The target was a metalloregulator ArsR/SmtB family transcription factor from Actinomycetota.

Target sequence: MDVFAVLAEPARRRILDRLRRSESSVGELVRELSMGQPAVSKHLKVLREAGLVSSRTAAQQRIYRVEPRPLAALDEWLAPYRRLWDDRLDALEAHLDRQE

Starting minibinder: MSEAERRFLRDLAEIARRRAREELRRTPLSPRDRRVVEEALDALESADDFDEFLDTIEYAYAQLSKKGRKAFREILDYAFAAWPFGQ

Structure prediction before any mutation:
Amino acid sequence: MDVFAVLAEPARRRILDRLRRSESSVGELVRELSMGQPAVSKHLKVLREAGLVSSRTAAQQRIYRVEPRPLAALDEWLAPYRRLWDDRLDALEAHLDRQE
Amino acid sequence: MSEAERRFLRDLAEIARRRAREELRRTPLSPRDRRVVEEALDALESADDFDEFLDTIEYAYAQLSKKGRKAFREILDYAFAAWPFGQ
Repeated sequence: MDVFAVLAEPARRRILDRLRRSESSVGELVRELSMGQPAVSKHLKVLREAGLVSSRTAAQQRIYRVEPRPLAALDEWLAPYRRLWDDRLDALEAHLDRQE
Repeated sequence: MSEAERRFLRDLAEIARRRAREELRRTPLSPRDRRVVEEALDALESADDFDEFLDTIEYAYAQLSKKGRKAFREILDYAFAAWPFGQ
């Protein structure tokens, strides 16, 4: 399953957004995102199988974190859209500031 | 562009529009500038591609006061700060 299909699910985007800020246990995600534990665990499995998150065991808890490389690749895919948008708005603002 | 990619971009645009409305509620604007921004955000709902998205934004910029354009840019920056992730 490709990254776009995996991220088409809003719940998985919410989990990634939270993990992007700091690593987290399942319990923390359940509380902070107000999602049921079975749903959180199922989404984390899909995310891990897609390579978007990884986990480690610490103090008898499984701690999840985002994988930086796949997120960097997604960011690269989005960059042309951001650049076109920024360039167009900058040019328009400069034109309007010159008001004839 | 694949169907999954197109759907992903549409979802991101929808998230950005909702975030823009949230920030607009907190942004001081003249009644005229507020109306222009509100109409632009409404028009974005029917934009079918990125060119239409940009056309809508550019049309709004041309109608805004200088203060309104600055505020609108800040609203848009906030709206897109969360993608590719949404809330």

None of these binders was made or tested, and every structure and binding effect described is a prediction.

## Candidate 1: E14Q/F80L

Binder E14, in helix 1, had no steady target contact, while F80, in helix 4, rested against target W85. E14Q/F80L was predicted to be favorable for binding, and this candidate became the incumbent, the design on which further mutations were made. Q14 found no steady partner, and L80 still met W85. The smaller side chain may have fitted better beside the indole ring, but the two mutations were not separated.

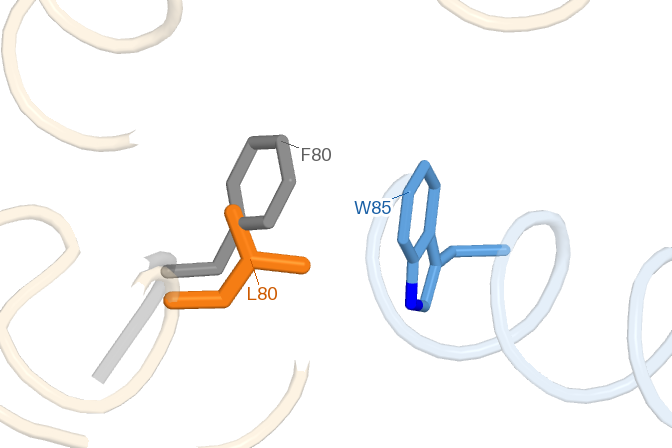
F80L is shown beside target W85, with the old side chain in gray, the new one in orange and the target in blue. These views use one predicted model apiece and draw its polar contacts as dashes; the text counts only contacts that most of the models share.

## Candidate 2: F8M/R69L

Binder F8 sat among target F4, L7, L74 and W77, and binder R69 touched target L96 while forming salt bridges with D97 and E100. Following F8M/R69L, the binder was predicted to bind far more weakly, and the pair was discarded. No reliable binding pose emerged. Losing an aromatic anchor and a charged one together was probably too costly.

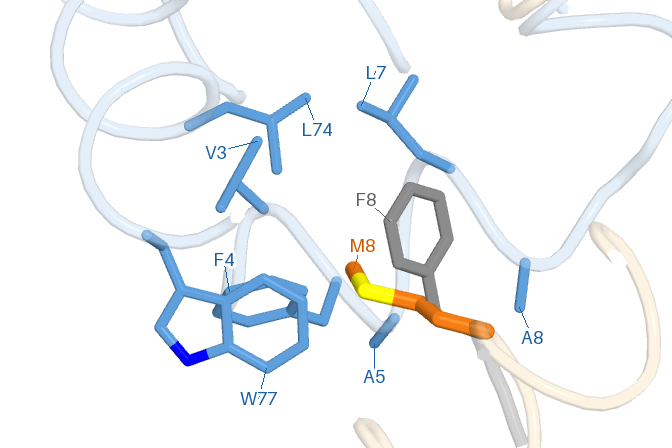
F8M is laid onto the earlier design's pose, among target residues including F4, L7, L74 and W77.

## Candidate 3: D11I

Binder D11, in helix 1, formed a salt bridge with target R13. Once D11I was made, the modelled interaction was strengthened, and the mutation was kept. I11 packed against target A8, although binder A4 lost target F4 and binder F8 lost target L74. An exposed salt bridge competes with water, so covering a small nonpolar patch may have been worth more.

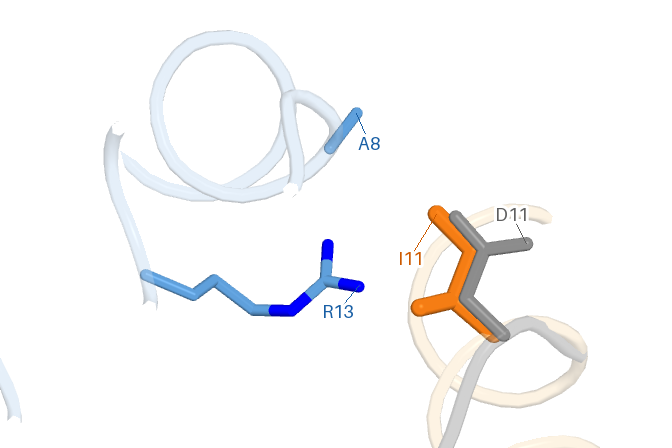
D11I is shown with target A8 and R13.

## Candidate 4: M1Y/L9F/L12V/I15V

Binder M1 contacted target Y81, and binder L9 lay against W77 and Y81. Farther along helix 1, L12 and I15 only grazed target L78 and R13, respectively. The predicted result was much poorer binding, so the incumbent stood. The binder could not be placed with confidence, leaving no contacts to show which mutation was responsible.

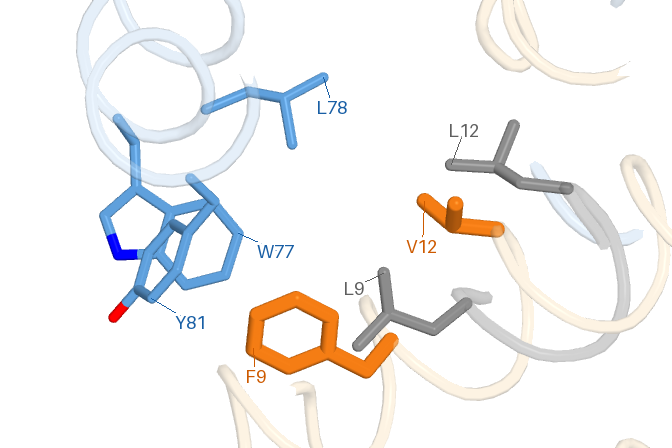
L9F and L12V are shown near target W77, L78 and Y81.

## Candidate 5: I11D/I57V

Binder I11 covered target A8, and I57, in binder helix 3, touched target W85. Against the target, the I11D/I57V form was predicted to perform worse than the incumbent and was dropped. D11 only brushed A8, V57 scarcely reached target W85 and L89, and binder L9 lost target Y81. Reduced nonpolar packing was the likely cause, in agreement with candidate 3.

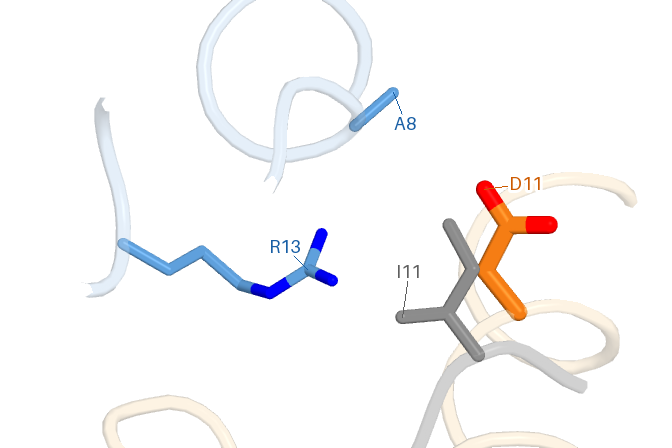
I11D appears beside target A8 and R13.

## Candidate 6: L9F/F50Y

Binder L9 contacted target W77 and Y81, while binder F50, in helix 3, met Y81 and L84. L9F/F50Y was computed to be unfavorable for binding and was not retained. Both new rings touched Y81, and Y50 added a backbone hydrogen bond with it, but their contacts with W77 and L84 were gone. The larger residues may have crowded each other around Y81.

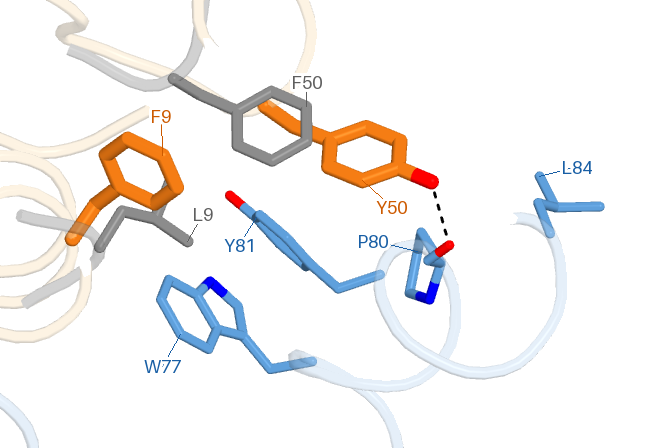
F50Y and L9F are shown with target W77, P80, Y81 and L84.

## Candidate 7: R69L/L80F

In binder helix 4, R69 paired with target D97 and E100 and leaned on L96, while L80 touched target W85. Following R69L/L80F, predicted binding was weaker, and the incumbent remained. L69 packed against target E93 and L96, and F80 still met W85. The lost salt bridges offered a plausible explanation, although undoing F80L may also have contributed.

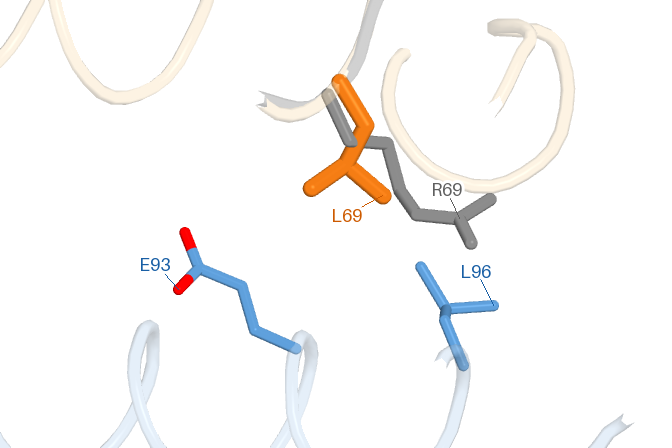
R69L is shown near target E93 and L96, with the old binder laid onto the new pose.

## Candidate 8: L9A

Binder L9 lay against the rings of target W77 and Y81. Once L9A was made, the computed interaction was undermined, so leucine stayed. A9 hardly reached W77 and no longer met Y81, although binder W83 gained a contact with target D75. A methyl group was apparently too short to cover the two rings.

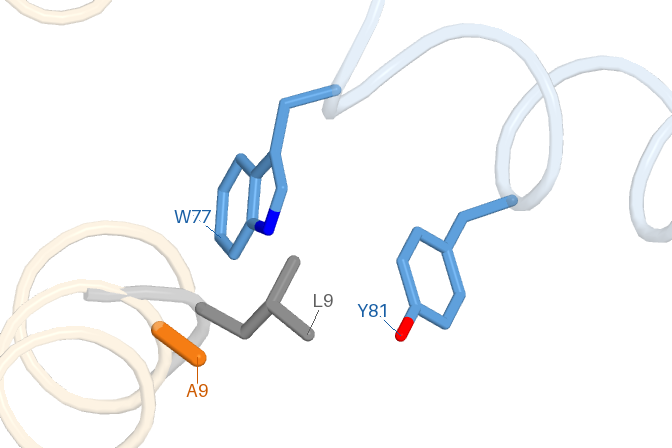
L9A is shown beside target W77 and Y81.

## Candidate 9: P84H

P84, in the binder's C-terminal loop, had no persistent target contact in this comparison. On balance, P84H left predicted binding about the same and was not adopted. H84 made a backbone hydrogen bond with target R20 and touched R82, while binder F85 gained a backbone hydrogen bond with target D75. These gains may have been offset by the loss of proline's rigidity.

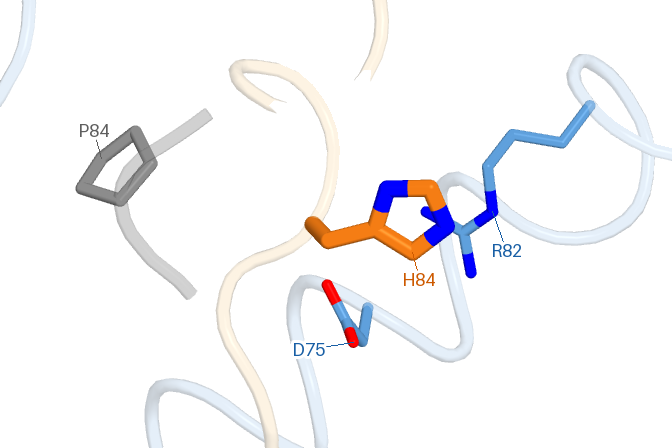
P84H is shown with target D75 and R82, with the old binder superimposed on the new pose.

## Candidate 10: E5P/I11M

Binder E5 packed against target F4 and W77 and hydrogen-bonded to the latter, while binder I11 touched target A8. The E5P/I11M form performed far worse than the incumbent in the prediction and was rejected. It had no dependable pose. Proline lacks a backbone amide hydrogen and may have disturbed helix 1, but its effect was not isolated from that of I11M.

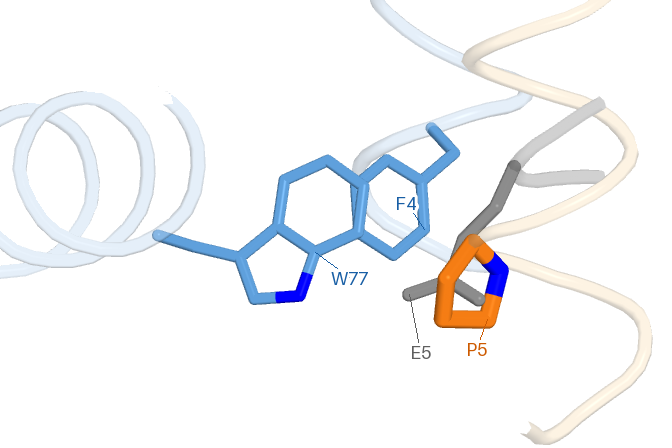
E5P is shown near target F4 and W77.

## Candidate 11: Y61M

Binder Y61, in helix 3, touched target L92 and E93 and hydrogen-bonded to E93. Y61M was favorable for predicted binding and was carried forward. M61 kept only the L92 contact, while binder R73 gained packing against E93. A flexible nonpolar chain may have suited L92 while leaving more room for the arginine.

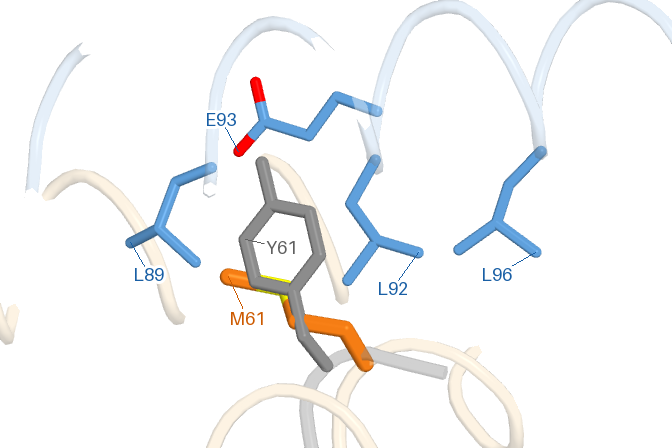
Y61M is shown among target L89, L92, E93 and L96.

## Candidate 12: L9F/A47V/F50P/P84M

Binder L9 touched target W77 and Y81, and binder F50 touched Y81 and L84. In the binder's loops, A47 had no steady partner, while P84 now lay against target L74 and L78. Following these mutations, the binder was expected to bind more weakly, and none was kept. F9 shifted from Y81 to target W85, P50 shifted from L84 to W85, and M84 merely skimmed target R20 and D75. Binder I57 lost W85, and binder R73 lost its salt bridge with target D86, suggesting a wider disturbance that no single mutation could be blamed for.

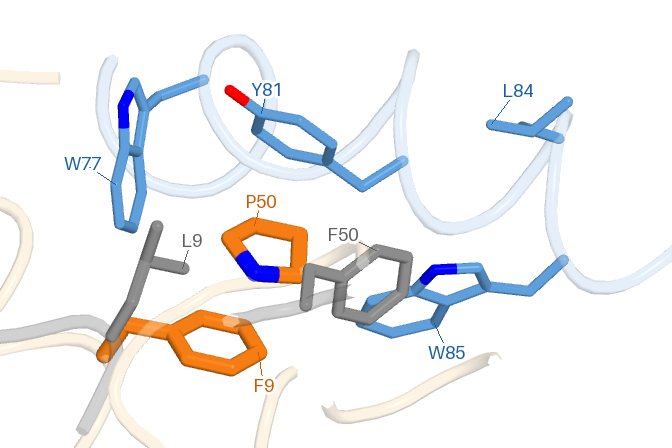
F50P and L9F appear with target W77, Y81, L84 and W85.

## Candidate 13: F8W

Binder F8 nestled against target F4, L7 and W77. Once F8W was made, the modelled interaction was severely undermined, and phenylalanine was retained. W8 kept those partners and added target L74, but binder E5 lost target F4 and binder W83 lost target L78. The bulkier ring probably displaced its neighbors, so its added contact did not mean a better fit.

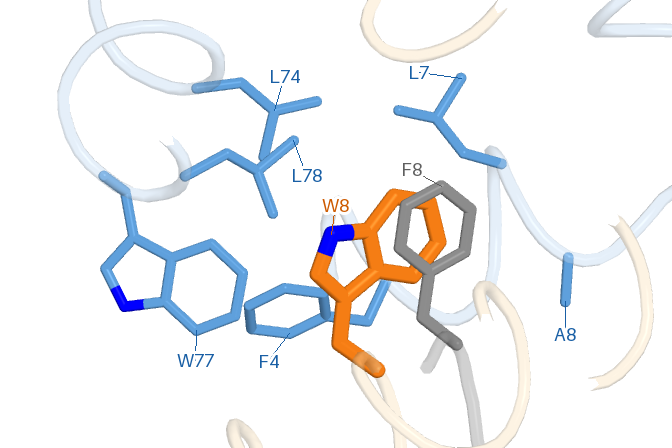
F8W is shown among target F4, L7, A8, L74, W77 and L78.

## Candidate 14: D51E/A62M

In binder helix 3, D51 had no lasting target contact and A62 only grazed target L96. The overall prediction for D51E/A62M was improved binding, making it the new incumbent. E51 formed a salt bridge with target R88, and M62 packed against target L92. Binder M61 and Q87 also gained target E93 and R14, respectively. Both longer side chains seemed to close gaps, though their separate contributions were unknown.

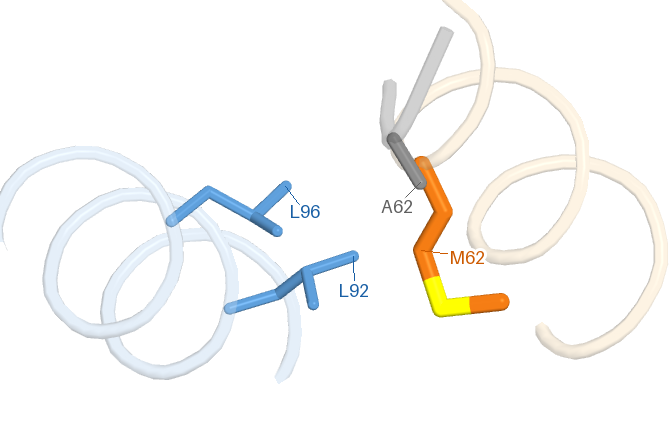
A62M is shown beside target L92 and L96.

## Candidate 15: R7Y/F8L

Binder R7 lightly brushed target A8, and binder F8 contacted target F4, L7 and W77. Against the target, the R7Y/F8L form was predicted to fare far worse than the incumbent and was set aside. Y7 lay across target F4, A5 and A8, and L8 touched F4, W77 and L78. However, binder E5 lost its F4 contact and its hydrogen bond to W77, and binder L9 also lost W77. Removing the F8 ring was the likelier cause, given that position's sensitivity.

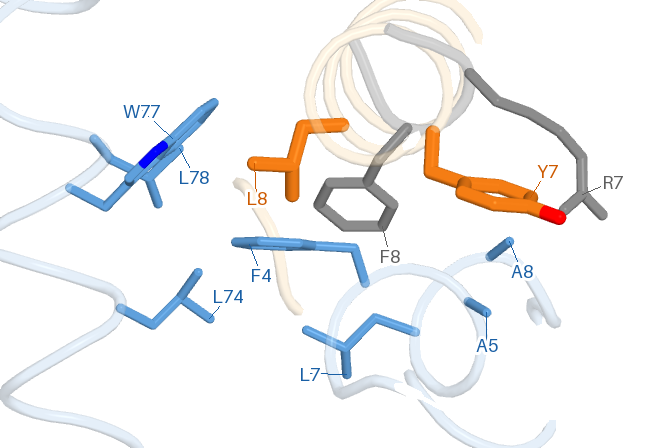
F8L and R7Y are shown with target residues including F4, A5, A8, W77 and L78.

## Candidate 16: M61A/F85N

Binder M61 touched target L92 and E93, and binder loop residue F85 rested on target L16, D17 and R20. M61A/F85N was computed to be strongly unfavorable for binding and was discarded. A61 scarcely reached target L92 and L96, N85 only brushed R20, and binder G86 lost a backbone hydrogen bond with target R13. Stripping nonpolar bulk from two separate patches probably explained the decline.

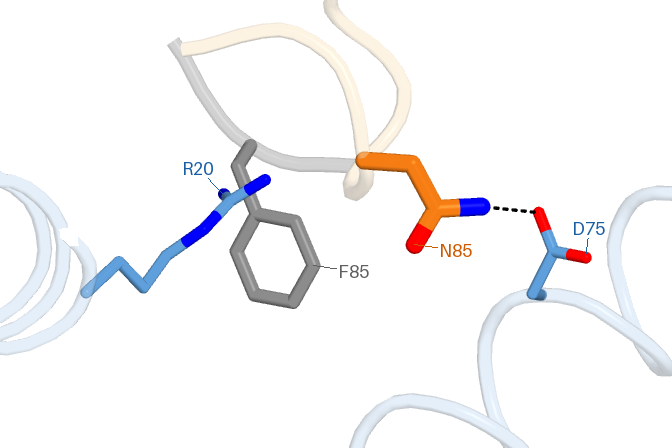
F85N is shown near target R20 and D75, with the old binder laid onto the new pose.

## Candidate 17: E5L/F50L/D55S/E58T

Binder E5 engaged target F4 and W77, and binder F50 met target Y81 and L84. Binder D55 and E58 both formed salt bridges with target R88, and E58 also touched target L92. Following these mutations, predicted binding was far weaker, and the incumbent held. No trustworthy pose was found. Removing two acidic partners of R88 may have mattered, but so may the other changes.

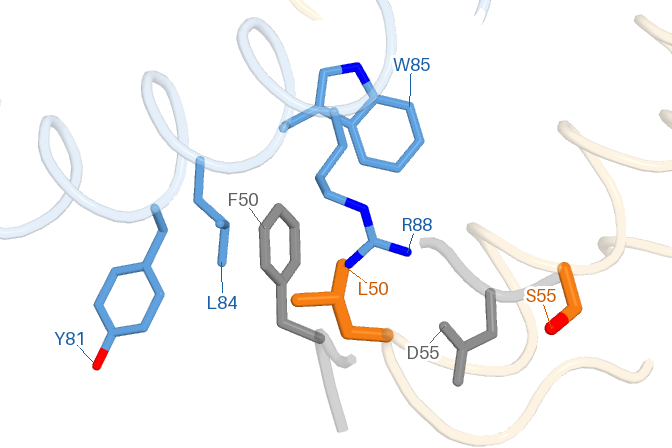
F50L and D55S are shown with target Y81, L84, W85 and R88.

## Candidate 18: A4E/R7Y/P31D/A71L

Binder A4 made glancing contact with target D2 and F4, as binder R7 did with target A8. P31 and A71, in binder helices 2 and 4, had no steady target partners. Once these mutations were made, the predicted interaction was strengthened, and all were kept.

Y7 covered target F4, A5 and A8, and E4 packed against F4 and W77 despite the nearby like charge of D2. Binder E5 left F4 and W77 to hydrogen-bond with target Y81, while D31 and L71 still had no steady contact. Broader packing along helix 1 was a plausible cause, though no mutation was isolated. The presence of R7Y here also pointed to F8L as the liability in candidate 15.

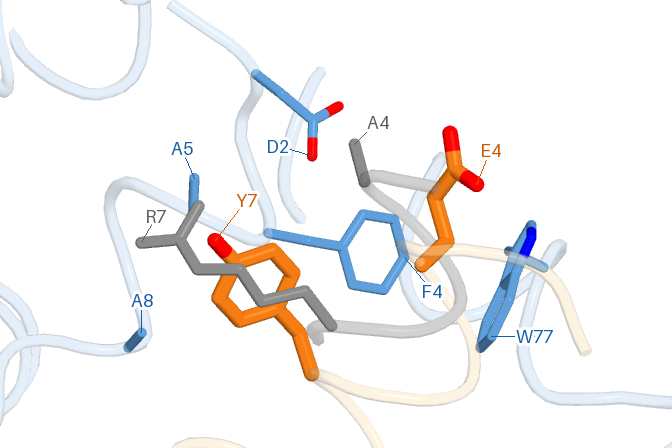
A4E and R7Y are shown with target D2, F4, A5, A8 and W77, with the old binder superimposed on the new pose.

## The final design

Candidate 18 was the best overall, with a confidently modelled interface and far better predicted binding than the starting design. It carried A4E/R7Y/D11I/E14Q/P31D/D51E/Y61M/A62M/A71L/F80L.

Final sequence: MSEEERYFLRILAQIARRRAREELRRTPLSDRDRRVVEEALDALESADDFEEFLDTIEYAMMQLSKKGRKLFREILDYALAAWPFGQ

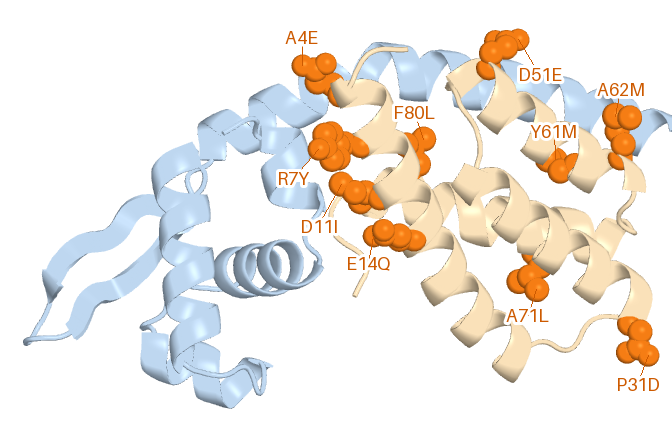
The final complex is shown with the target in pale blue, the binder in pale orange and the side chains that differ from the start as orange spheres.

## What the predictions favored

The predictions favored closely sized nonpolar side chains on binder helix 1, facing target F4, L7, A8, W77 and Y81. Single mutations supported phenylalanine over tryptophan at position 8, leucine over alanine at 9 and isoleucine over aspartate at 11. Tyrosine at 7 extended this surface, although it was accepted only as part of a group.

Around target W85, the favored binder supplied hydrophobic F50, F53, L54, I57, L76 and L80. Flexible methionines at binder positions 61 and 62 covered target L92, and the binder's loop offered aromatic W83 to target F4, L74 and L78, and F85 to L16, D17 and R20. Complementary charges completed the interface: binder E51, D55 and E58 surrounded target R88, binder R69 paired with target D97 and E100, and binder R73 with target D86, D90 and E93.

The predictions disfavored every candidate that replaced binder F8 or L9. On the less direct evidence of combined mutations, they also argued against putting proline into interface helices, removing the charged partners of target R88, D97 and E100, or shrinking binder M61 and F85.